The surface this nanobody covers on DivK, a bacterial response regulator involved in polar differentiation, is made of parts of several helices, a short stretch of strand and the loops between them. It mixes small hydrophobic side chains with polar and charged ones.

The target sequence is: MAVKILIVEDNELNLDMLSRRLQRKGYEVSSAVDGEKGVIMARDEHPDLILMDLSLPVLDGYGATRQLKSDPKTQSIPIIALTAHAMVGDREKAVAAGCDEYEVKPIDLPRLLEKIERLVKKPAE

The starting nanobody, 115 residues long, is: QLQLVESGGGLVQAGGSMRLSCAASRNIDILNMGWHRQAPGKQRELVAKIGLLGTVYADSVKGRFTISRDNTKNTVYLQMNSLKVEDTAVYYCAALELGRGRLYWGQGTQVTVSS

Structure prediction before any mutation:
């Protein structure tokens, strides 16, 4: 079965471009345009990984991450934070919210794919 | 599938130090590892966790405890300094396998801090 990625991003051009690039790499992609919808879709669809924009309307990406990581049903889903800036404190906030990895925009696709592959790879028994 | 074995607990006087170890039965490189504790009559609480991105500490231990990992030995450590009587608890190692993995627990190790 294809690896399922949920992208939570409020900029629809960025969302469409990233979705198409991941689909060309063989991923199944779903999307949400705000943090509240992102949390709902993660619970309903059980993606294998979430790309979470931290600056989201309604419920921001930090809040969405905290909700997902506090729920036993979704806490094991890897979350890669997407952020516009690698400012002092942004990494610490992402860690505190429960993000598993961190990527600065604009997206370097080879680097993002490496992190995705590492996080969705099952360890040997 | 994943076994976690804690060691290093025991009796220590207040103000002292102690190091706990947690040996995993397989590679821990991409696991979220942590230490929790449970004092008598209380719920199990997070003490510290270490993941790929960084570490998080409970406010009550920040500055006194340090979590670290040695992936070549599949071992996670908890260095506990400036110990207080309220640190007395059973300490449990935990591992979360990201993706569709489980939350695994060790058997626990008793830490007793005497005044």
């Amino acid at each position: 079965m294809a690896v399922k990625i949920l992208i939570v991003e409020d900029n629809e051009l960025n969302l469409d471009m990233l979705s198409r690039r991941l689909q060309r790499k063989g991923y199944e992609v779903s999307s949400a345009v705000d943090g509240e919808k992102g949390v709902i879709m993660a619970r309903d669809e059980h993606p294998d990984l979430i790309l979470m924009d931290l600056s989201l309307p309604v419920l921001d990406g930090y809040g969405a991450t905290r909700q997902l990581k506090s729920d036993p049903k979704t806490q094991s889903i890897p979350i890669i934070a997407l952020t516009a800036h690698a400012m002092v404190g942004d990494r610490e906030k992402a860690v505190a919210a429960g993000c598993d990895e961190y990527e600065v925009k604009p997206i370097d696709l080879p680097r993002l794919l490496e992190k995705i592959e590492r996080l969705v790879k099952k360890p040997a028994e | 599938q994943l076994q976690l074995v804690e060691s290093g607990g025991g009796l220590v006087q207040a103000g002292g130090s102690m190091r706990l170890s947690c040996a995993a039965s397989r590679n821990i490189d991409i696991l979220n590892m942590g230490w929790h504790r449970q004092a008598p009559g209380k719920q199990r609480e997070l003490v510290a966790k270490i993941g790929l991105l960084g570490t998080v500490y409970a406010d009550s231990v920040k500055g006194r405890f340090t979590i670290s990992r040695d992936n070549t030995k599949n071992t996670v450590y908890l260095q506990m300094n400036s110990l207080k009587v309220e640190d007395t608890a059973v300490y449990y190692c935990a591992a979360l396998e990201l993706g569709r993995g489980r939350l695994y627990w060790g058997q626990g190790t008793q830490v007793t801090v005497s005044s």

Residues are numbered sequentially along each chain, with no antibody numbering scheme. Nothing here is measured in a laboratory: both the structures and the verdict on each replacement come from computation.

All three binding loops, or CDRs, meet the target at the start. In CDR1, Ile30 rests on target Arg118 and Asn32 hydrogen-bonds to target Asp100. In CDR2, Leu53 and Val56 both lie against target Val95. In CDR3, Leu96, Leu98 and Gly99 gather around target Ser76. Each variant is compared with the parent sequence, meaning the best design so far, and a replacement is carried forward only if it improves on that parent.

Asparagine in place of Gly99, in CDR3, is predicted to impair binding severely. The glycine makes a backbone-to-backbone hydrogen bond with target Ser76, whereas the variant cannot be placed on the target with confidence. Glycine has no side chain and bends unusually freely, which may help the two backbones approach each other.

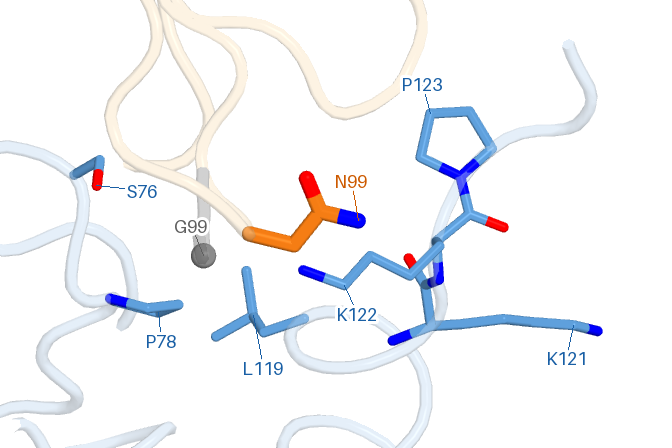
Asparagine in place of Gly99, laid onto the parent's pose near target Ser76 and Pro78, with the old side chain gray, the new one orange and target residues blue. Each close-up shows one of several predicted models, with close polar atoms joined by dashes; only those that persist from model to model count as bonds in the text.

Threonine in place of Gly101, in the same loop, is also predicted to impair binding greatly. The glycine only grazes target Ser76, yet with threonine no reliable arrangement of the complex emerges. With so little contact to lose, a likely explanation is that the loop needs the room or flexibility glycine provides.

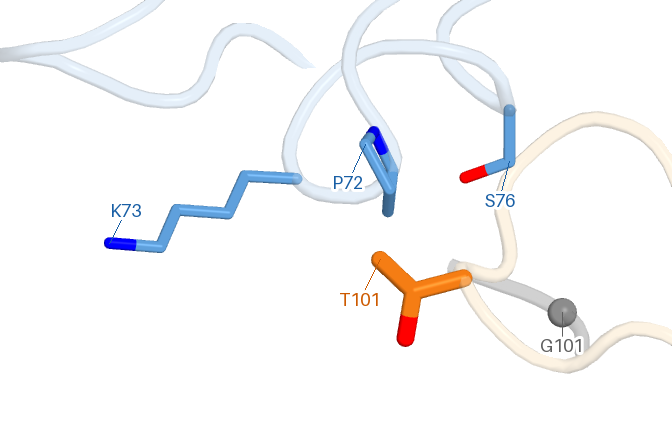
Threonine in place of Gly101, overlaid on the parent's pose beside target Pro72, Lys73 and Ser76.

With glutamate in place of the binder's Arg100, predicted binding is sharply impaired. This CDR3 arginine brushes target Ser76 and Lys122, while the variant has no dependable pose. The replacement reverses a charge near target Asp48, so repulsion is possible, although no modelled contact establishes it.

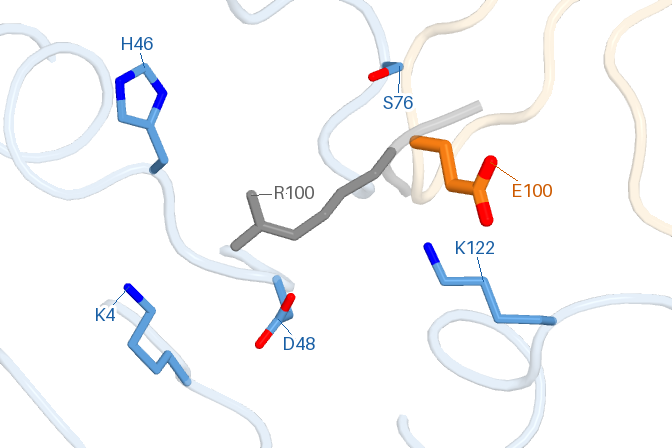
Glutamate in place of Arg100, laid onto the parent's pose near target Asp48, Ser76 and Lys122.

Isoleucine in place of Leu53, in CDR2, is predicted to improve binding. Leucine lies against target Arg91, Ala94, Val95, Cys99, Glu101 and Tyr102, with a backbone hydrogen bond to that arginine. Isoleucine settles on target Val95, Cys99, Asp100 and Glu101. It is similarly hydrophobic but branches closer to the backbone, a shape that may fit this patch better. The variant becomes the parent sequence.

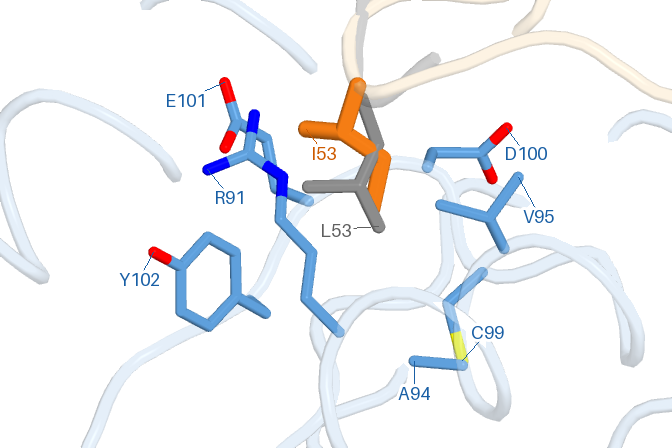
Isoleucine in place of Leu53, among target Arg91, Val95, Cys99, Asp100 and Glu101.

Phenylalanine in place of Leu31 is predicted to improve binding further, and it is kept alongside Ile53. Neither side chain at this CDR1 position has a lasting contact with the target, so the contacts do not explain the gain. The aromatic ring might help support the binder's own loop.

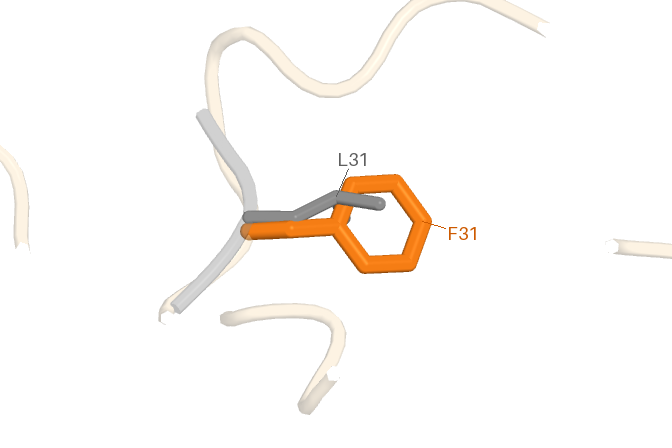
Phenylalanine in place of Leu31, with no target residue close enough to draw.

In CDR3, phenylalanine in place of Glu97 is predicted to impair binding markedly. Glutamate hardly meets target Ser76, while the ring reaches target Pro123 and rests on it. Aromatic rings often pair well with proline, but here the added bulk or the lost negative charge may cost more than the contact returns.

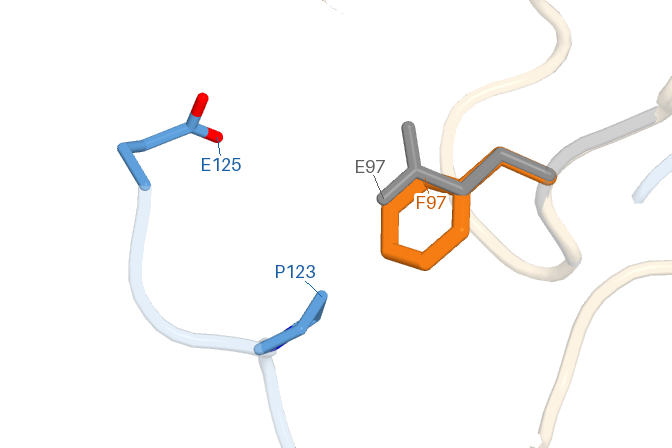
Phenylalanine in place of Glu97, near target Pro123 and Glu125.

Asparagine in place of the binder's Arg102 improves predicted binding and joins the parent sequence. Neither residue holds a steady contact with the target from this CDR3 position. Elsewhere, binder Leu98 stops resting on target Ser76, and binder Gly101 loses a backbone hydrogen bond to that serine. These losses leave the improvement unexplained, and they show that a design can rank higher while giving up contacts.

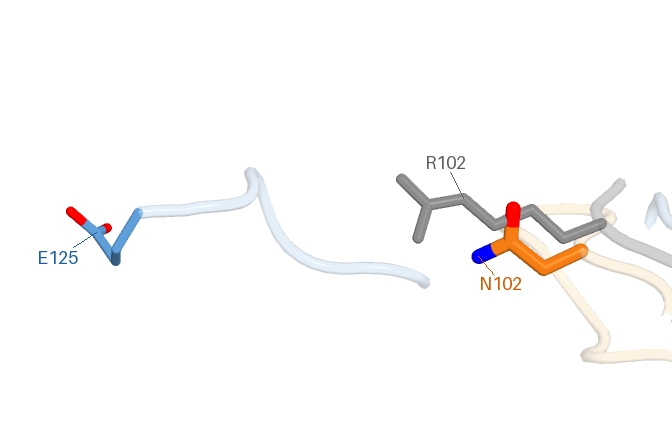
Asparagine in place of Arg102, with target Glu125.

Tyrosine in place of Gly54, in CDR2, is predicted to impair binding heavily. Where glycine skims target Val95, tyrosine presses on target Val95 and Gly98, and the binder shifts. Its Asn32 loses the hydrogen bond to target Asp100, its Val56 leaves target Val95, and its Ile53 loses a backbone hydrogen bond to target Arg91 that is present in this parent. The ring appears to act as a wedge.

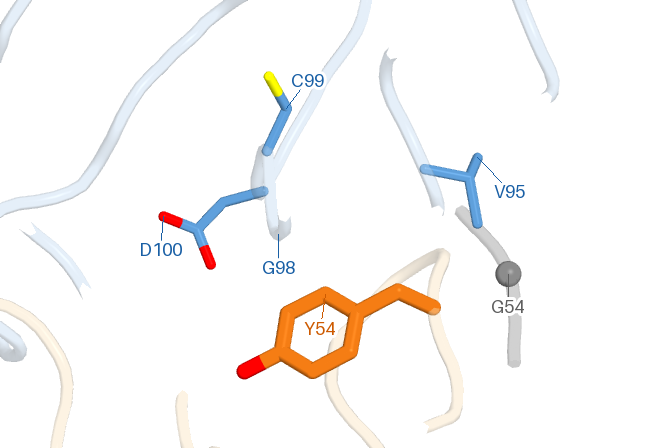
Tyrosine in place of Gly54, beside target Val95, Gly98, Cys99 and Asp100.

The variant with tyrosine in place of binder Arg100 shows greatly impaired binding in the prediction. Arginine lightly touches target Ser76, Lys121 and Pro123. Tyrosine leans on that lysine, and binder Gly101 regains its backbone hydrogen bond to target Ser76. Since glutamate and tyrosine both fare badly here, arginine's positive charge or flexible reach may matter more than its faint contacts suggest.

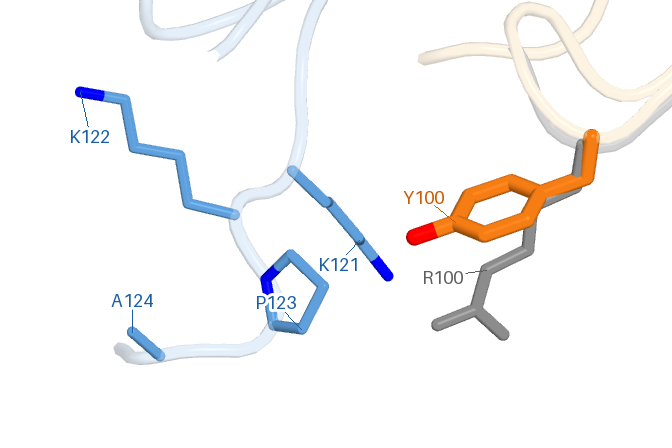
Tyrosine in place of Arg100, near target Lys121, Lys122 and Pro123.

Arginine in place of Glu97 is predicted to impair binding. A glancing contact with target Ser76 gives way to packing against target Pro123, and binder Gly101 gains a backbone hydrogen bond to the serine. Both arginine and phenylalanine reach the proline without benefit, suggesting that the smaller, acidic glutamate suits this part of CDR3 better.

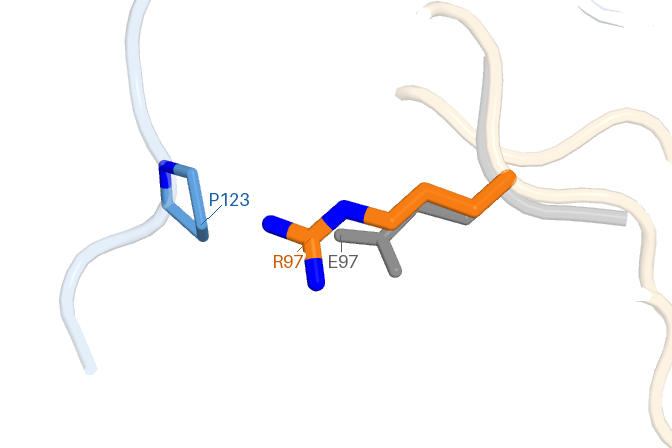
Arginine in place of Glu97, next to target Pro123.

Lysine in place of the binder's Gly99 impairs predicted binding. It keeps glycine's backbone-to-backbone bond with target Ser76, adds another backbone hydrogen bond to that residue, lies against target Asp48, Pro78 and Val120, and forms a salt bridge with the aspartate. These contacts alone do not account for the result. Confining a long, charged side chain and stripping away its water can be costly, and, as with asparagine, the loop may miss glycine's freedom.

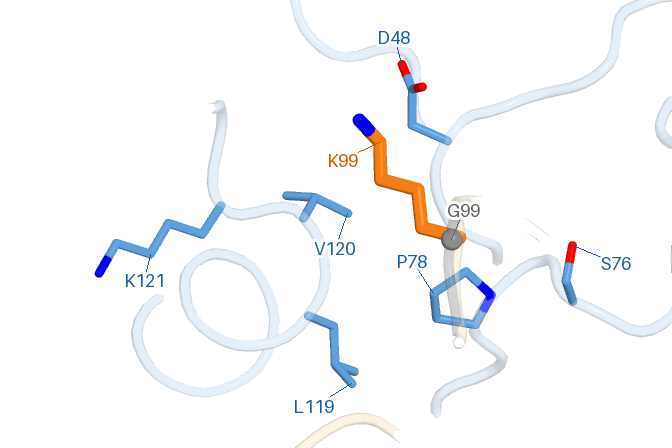
Lysine in place of Gly99, among target Asp48, Ser76, Pro78 and Val120.

In CDR1, glutamate in place of Asn32 is predicted to impair binding. Asparagine's neutral amide can donate a hydrogen bond to target Asp100. Glutamate gives up that bond and brings a negative charge close to the negative aspartate, so the loss probably reflects an attraction exchanged for a repulsion.

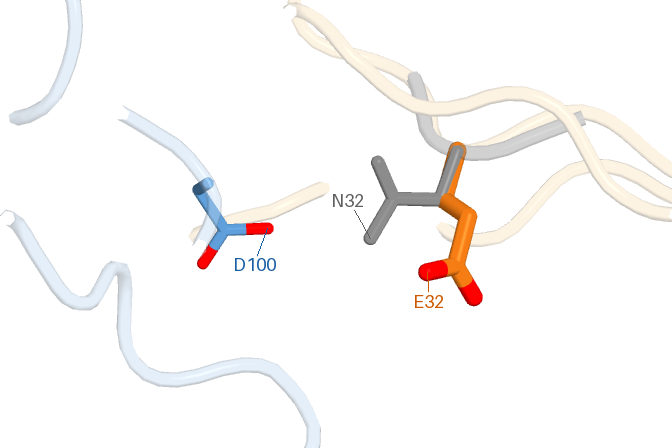
Glutamate in place of Asn32, beside target Asp100.

With serine in place of Leu98, predicted binding is severely impaired. In the parent sequence this CDR3 leucine lies against target Asp100, while the variant finds no convincing position on the target. Even a charged residue offers carbon atoms to pack against, and small, polar serine probably cannot cover them as leucine does.

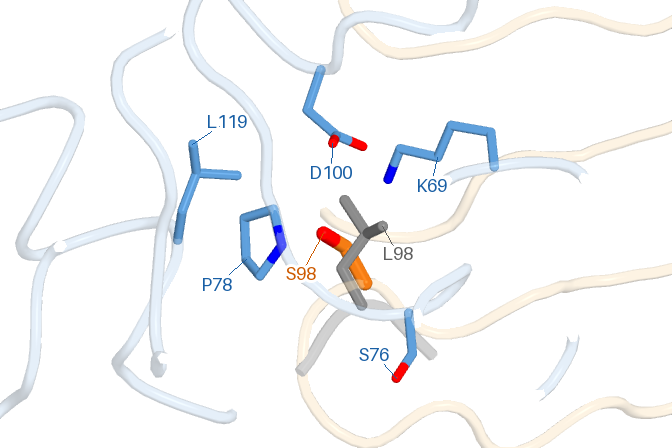
Serine in place of Leu98, overlaid on the parent's pose near target Lys69, Ser76, Pro78 and Asp100.

Phenylalanine in place of Val56, in CDR2, is predicted to impair binding. Valine makes a hydrophobic contact with target Val95, but the larger ring keeps no stable contact with the target. Hydrophobic character alone seems insufficient here, and a compact side chain may be what fits.

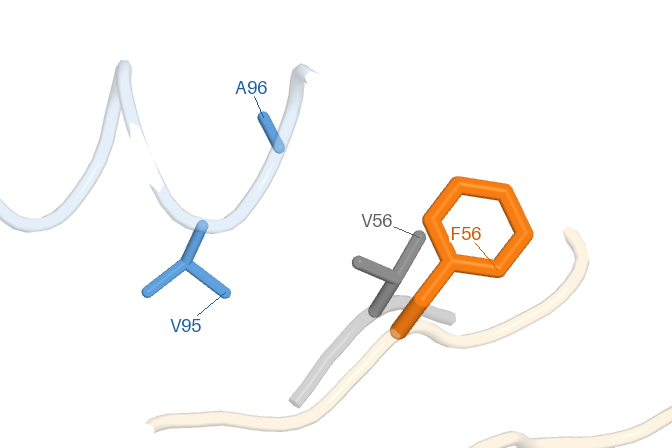
Phenylalanine in place of Val56, near target Val95 and Ala96.

Tyrosine in place of binder Gly101 is predicted to impair binding by a wide margin. The faint touch on target Ser76 is replaced by packing against target Lys73. Binder Ile30 and Ile53 gain contacts with target Arg118 and Cys99 respectively, while binder Val56 comes away from target Val95. Together with the threonine variant, this suggests that CDR3 cannot easily take a side chain here without disturbing the wider interface.

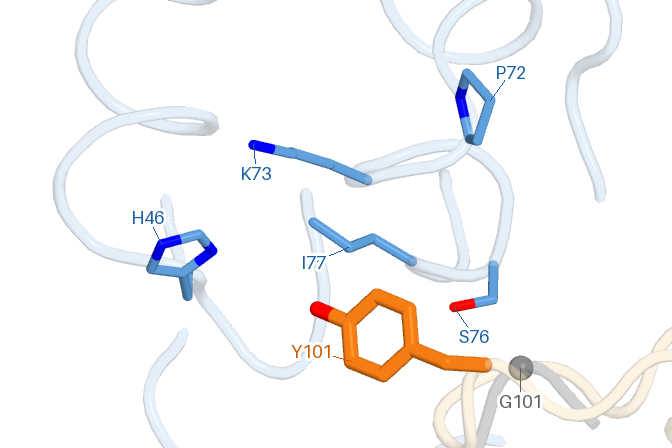
Tyrosine in place of Gly101, near target Pro72, Lys73 and Ser76.

Asparagine in place of Ile53 drastically impairs predicted binding. The parent's isoleucine sits on target Val95, Asp100 and Glu101 and makes a backbone hydrogen bond to target Arg91, whereas the variant yields no trustworthy pose. Asparagine is polar, unlike both leucine and isoleucine, which points to hydrophobic packing as the main job of this CDR2 side chain.

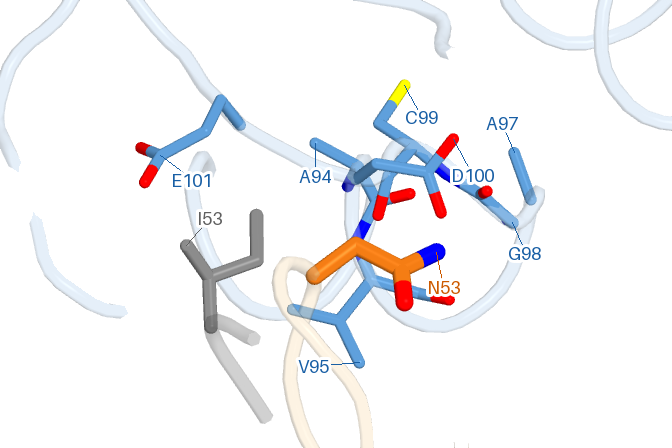
Asparagine in place of Ile53, laid onto the parent's pose among target Val95, Asp100 and Glu101.

Glycine in place of the binder's Asn102 is predicted to impair binding. Neither residue engages the target steadily, so the contacts offer no explanation. Asparagine ranks above both arginine and glycine, perhaps because a modest, neutral side chain helps CDR3 hold a useful shape.

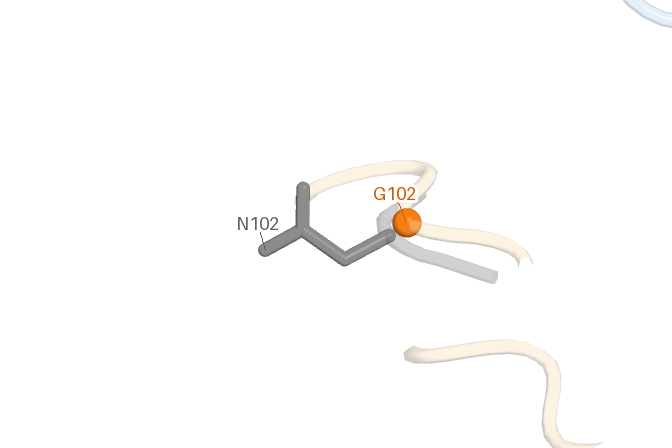
Glycine in place of Asn102, with no target residue near enough to show.

Serine in place of Gly54 is predicted to impair binding strongly. Unlike glycine, which scarcely reaches target Val95, serine packs against target Val95 and Gly98 and hydrogen-bonds to the backbone of target Cys99. Binder Ile53 gains contact with that cysteine, and binder Leu98 with target Ser76. However, Ile53 loses its bond to target Arg91, and both it and binder Val56 leave target Val95. As with tyrosine, the added side chain seems to displace its neighbours.

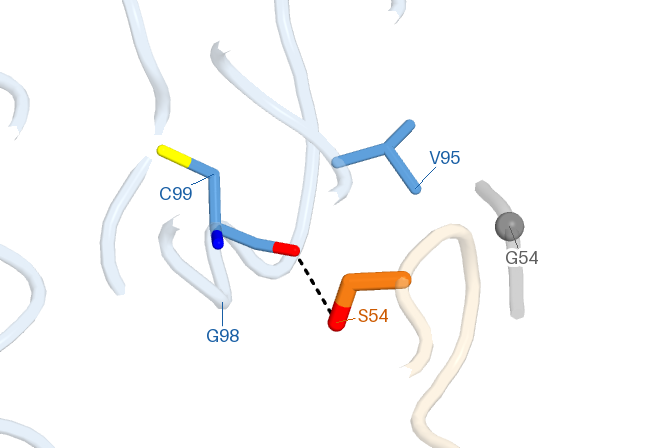
Serine in place of Gly54, beside target Val95, Gly98 and Cys99.

With tyrosine in place of Asn32, the prediction is greatly impaired binding. The hydrogen bond from CDR1 to target Asp100 disappears, and the ring only brushes target Gly98 and Asp100. Tyrosine can donate a hydrogen bond, but its hydroxyl probably lies too far out to make this one. Both replacements at this position lose the bond, which supports its importance.

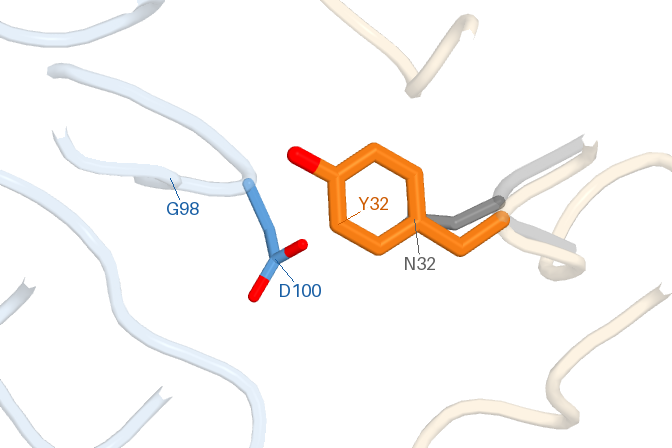
Tyrosine in place of Asn32, near target Gly98 and Asp100.

The best design overall carries phenylalanine in place of Leu31, isoleucine in place of Leu53 and asparagine in place of Arg102. Together these are predicted to improve binding greatly over the start, with moderate confidence in the modelled interface.

Its sequence is: QLQLVESGGGLVQAGGSMRLSCAASRNIDIFNMGWHRQAPGKQRELVAKIGLIGTVYADSVKGRFTISRDNTKNTVYLQMNSLKVEDTAVYYCAALELGRGNLYWGQGTQVTVSS

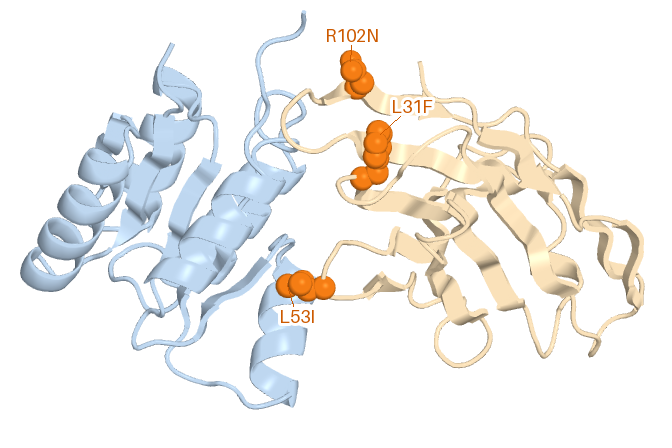
The whole final complex, with the target pale blue, the binder pale orange and the side chains that differ from the start as orange spheres.

For this surface of DivK, the predictions favor a binder with aliphatic side chains in close contact and a few well-placed hydrogen bonds. In CDR2 they favor isoleucine at position 53, lying on target Val95, Asp100 and Glu101 with a backbone bond to target Arg91, and a compact valine at 56 against target Val95. Target Asp100 is best met by the binder's short, neutral donor Asn32 and its hydrophobic Leu98. Binder Gly99 supplies the backbone bond to target Ser76, and binder Leu96 rests on target Gln75, although no variant tests that leucine.

Among binder positions with little or no target contact, the predictions favor glycine at 54 and 101, phenylalanine at 31, glutamate at 97, arginine at 100 and asparagine at 102. They argue against side chains at binder positions 54, 99 and 101, small polar residues at 53 or 98, an acid at 32, and aromatic rings at 32, 56, 97 or 100. They favor preserving the existing fit over reaching for extra contacts, even when the extra contact is a salt bridge.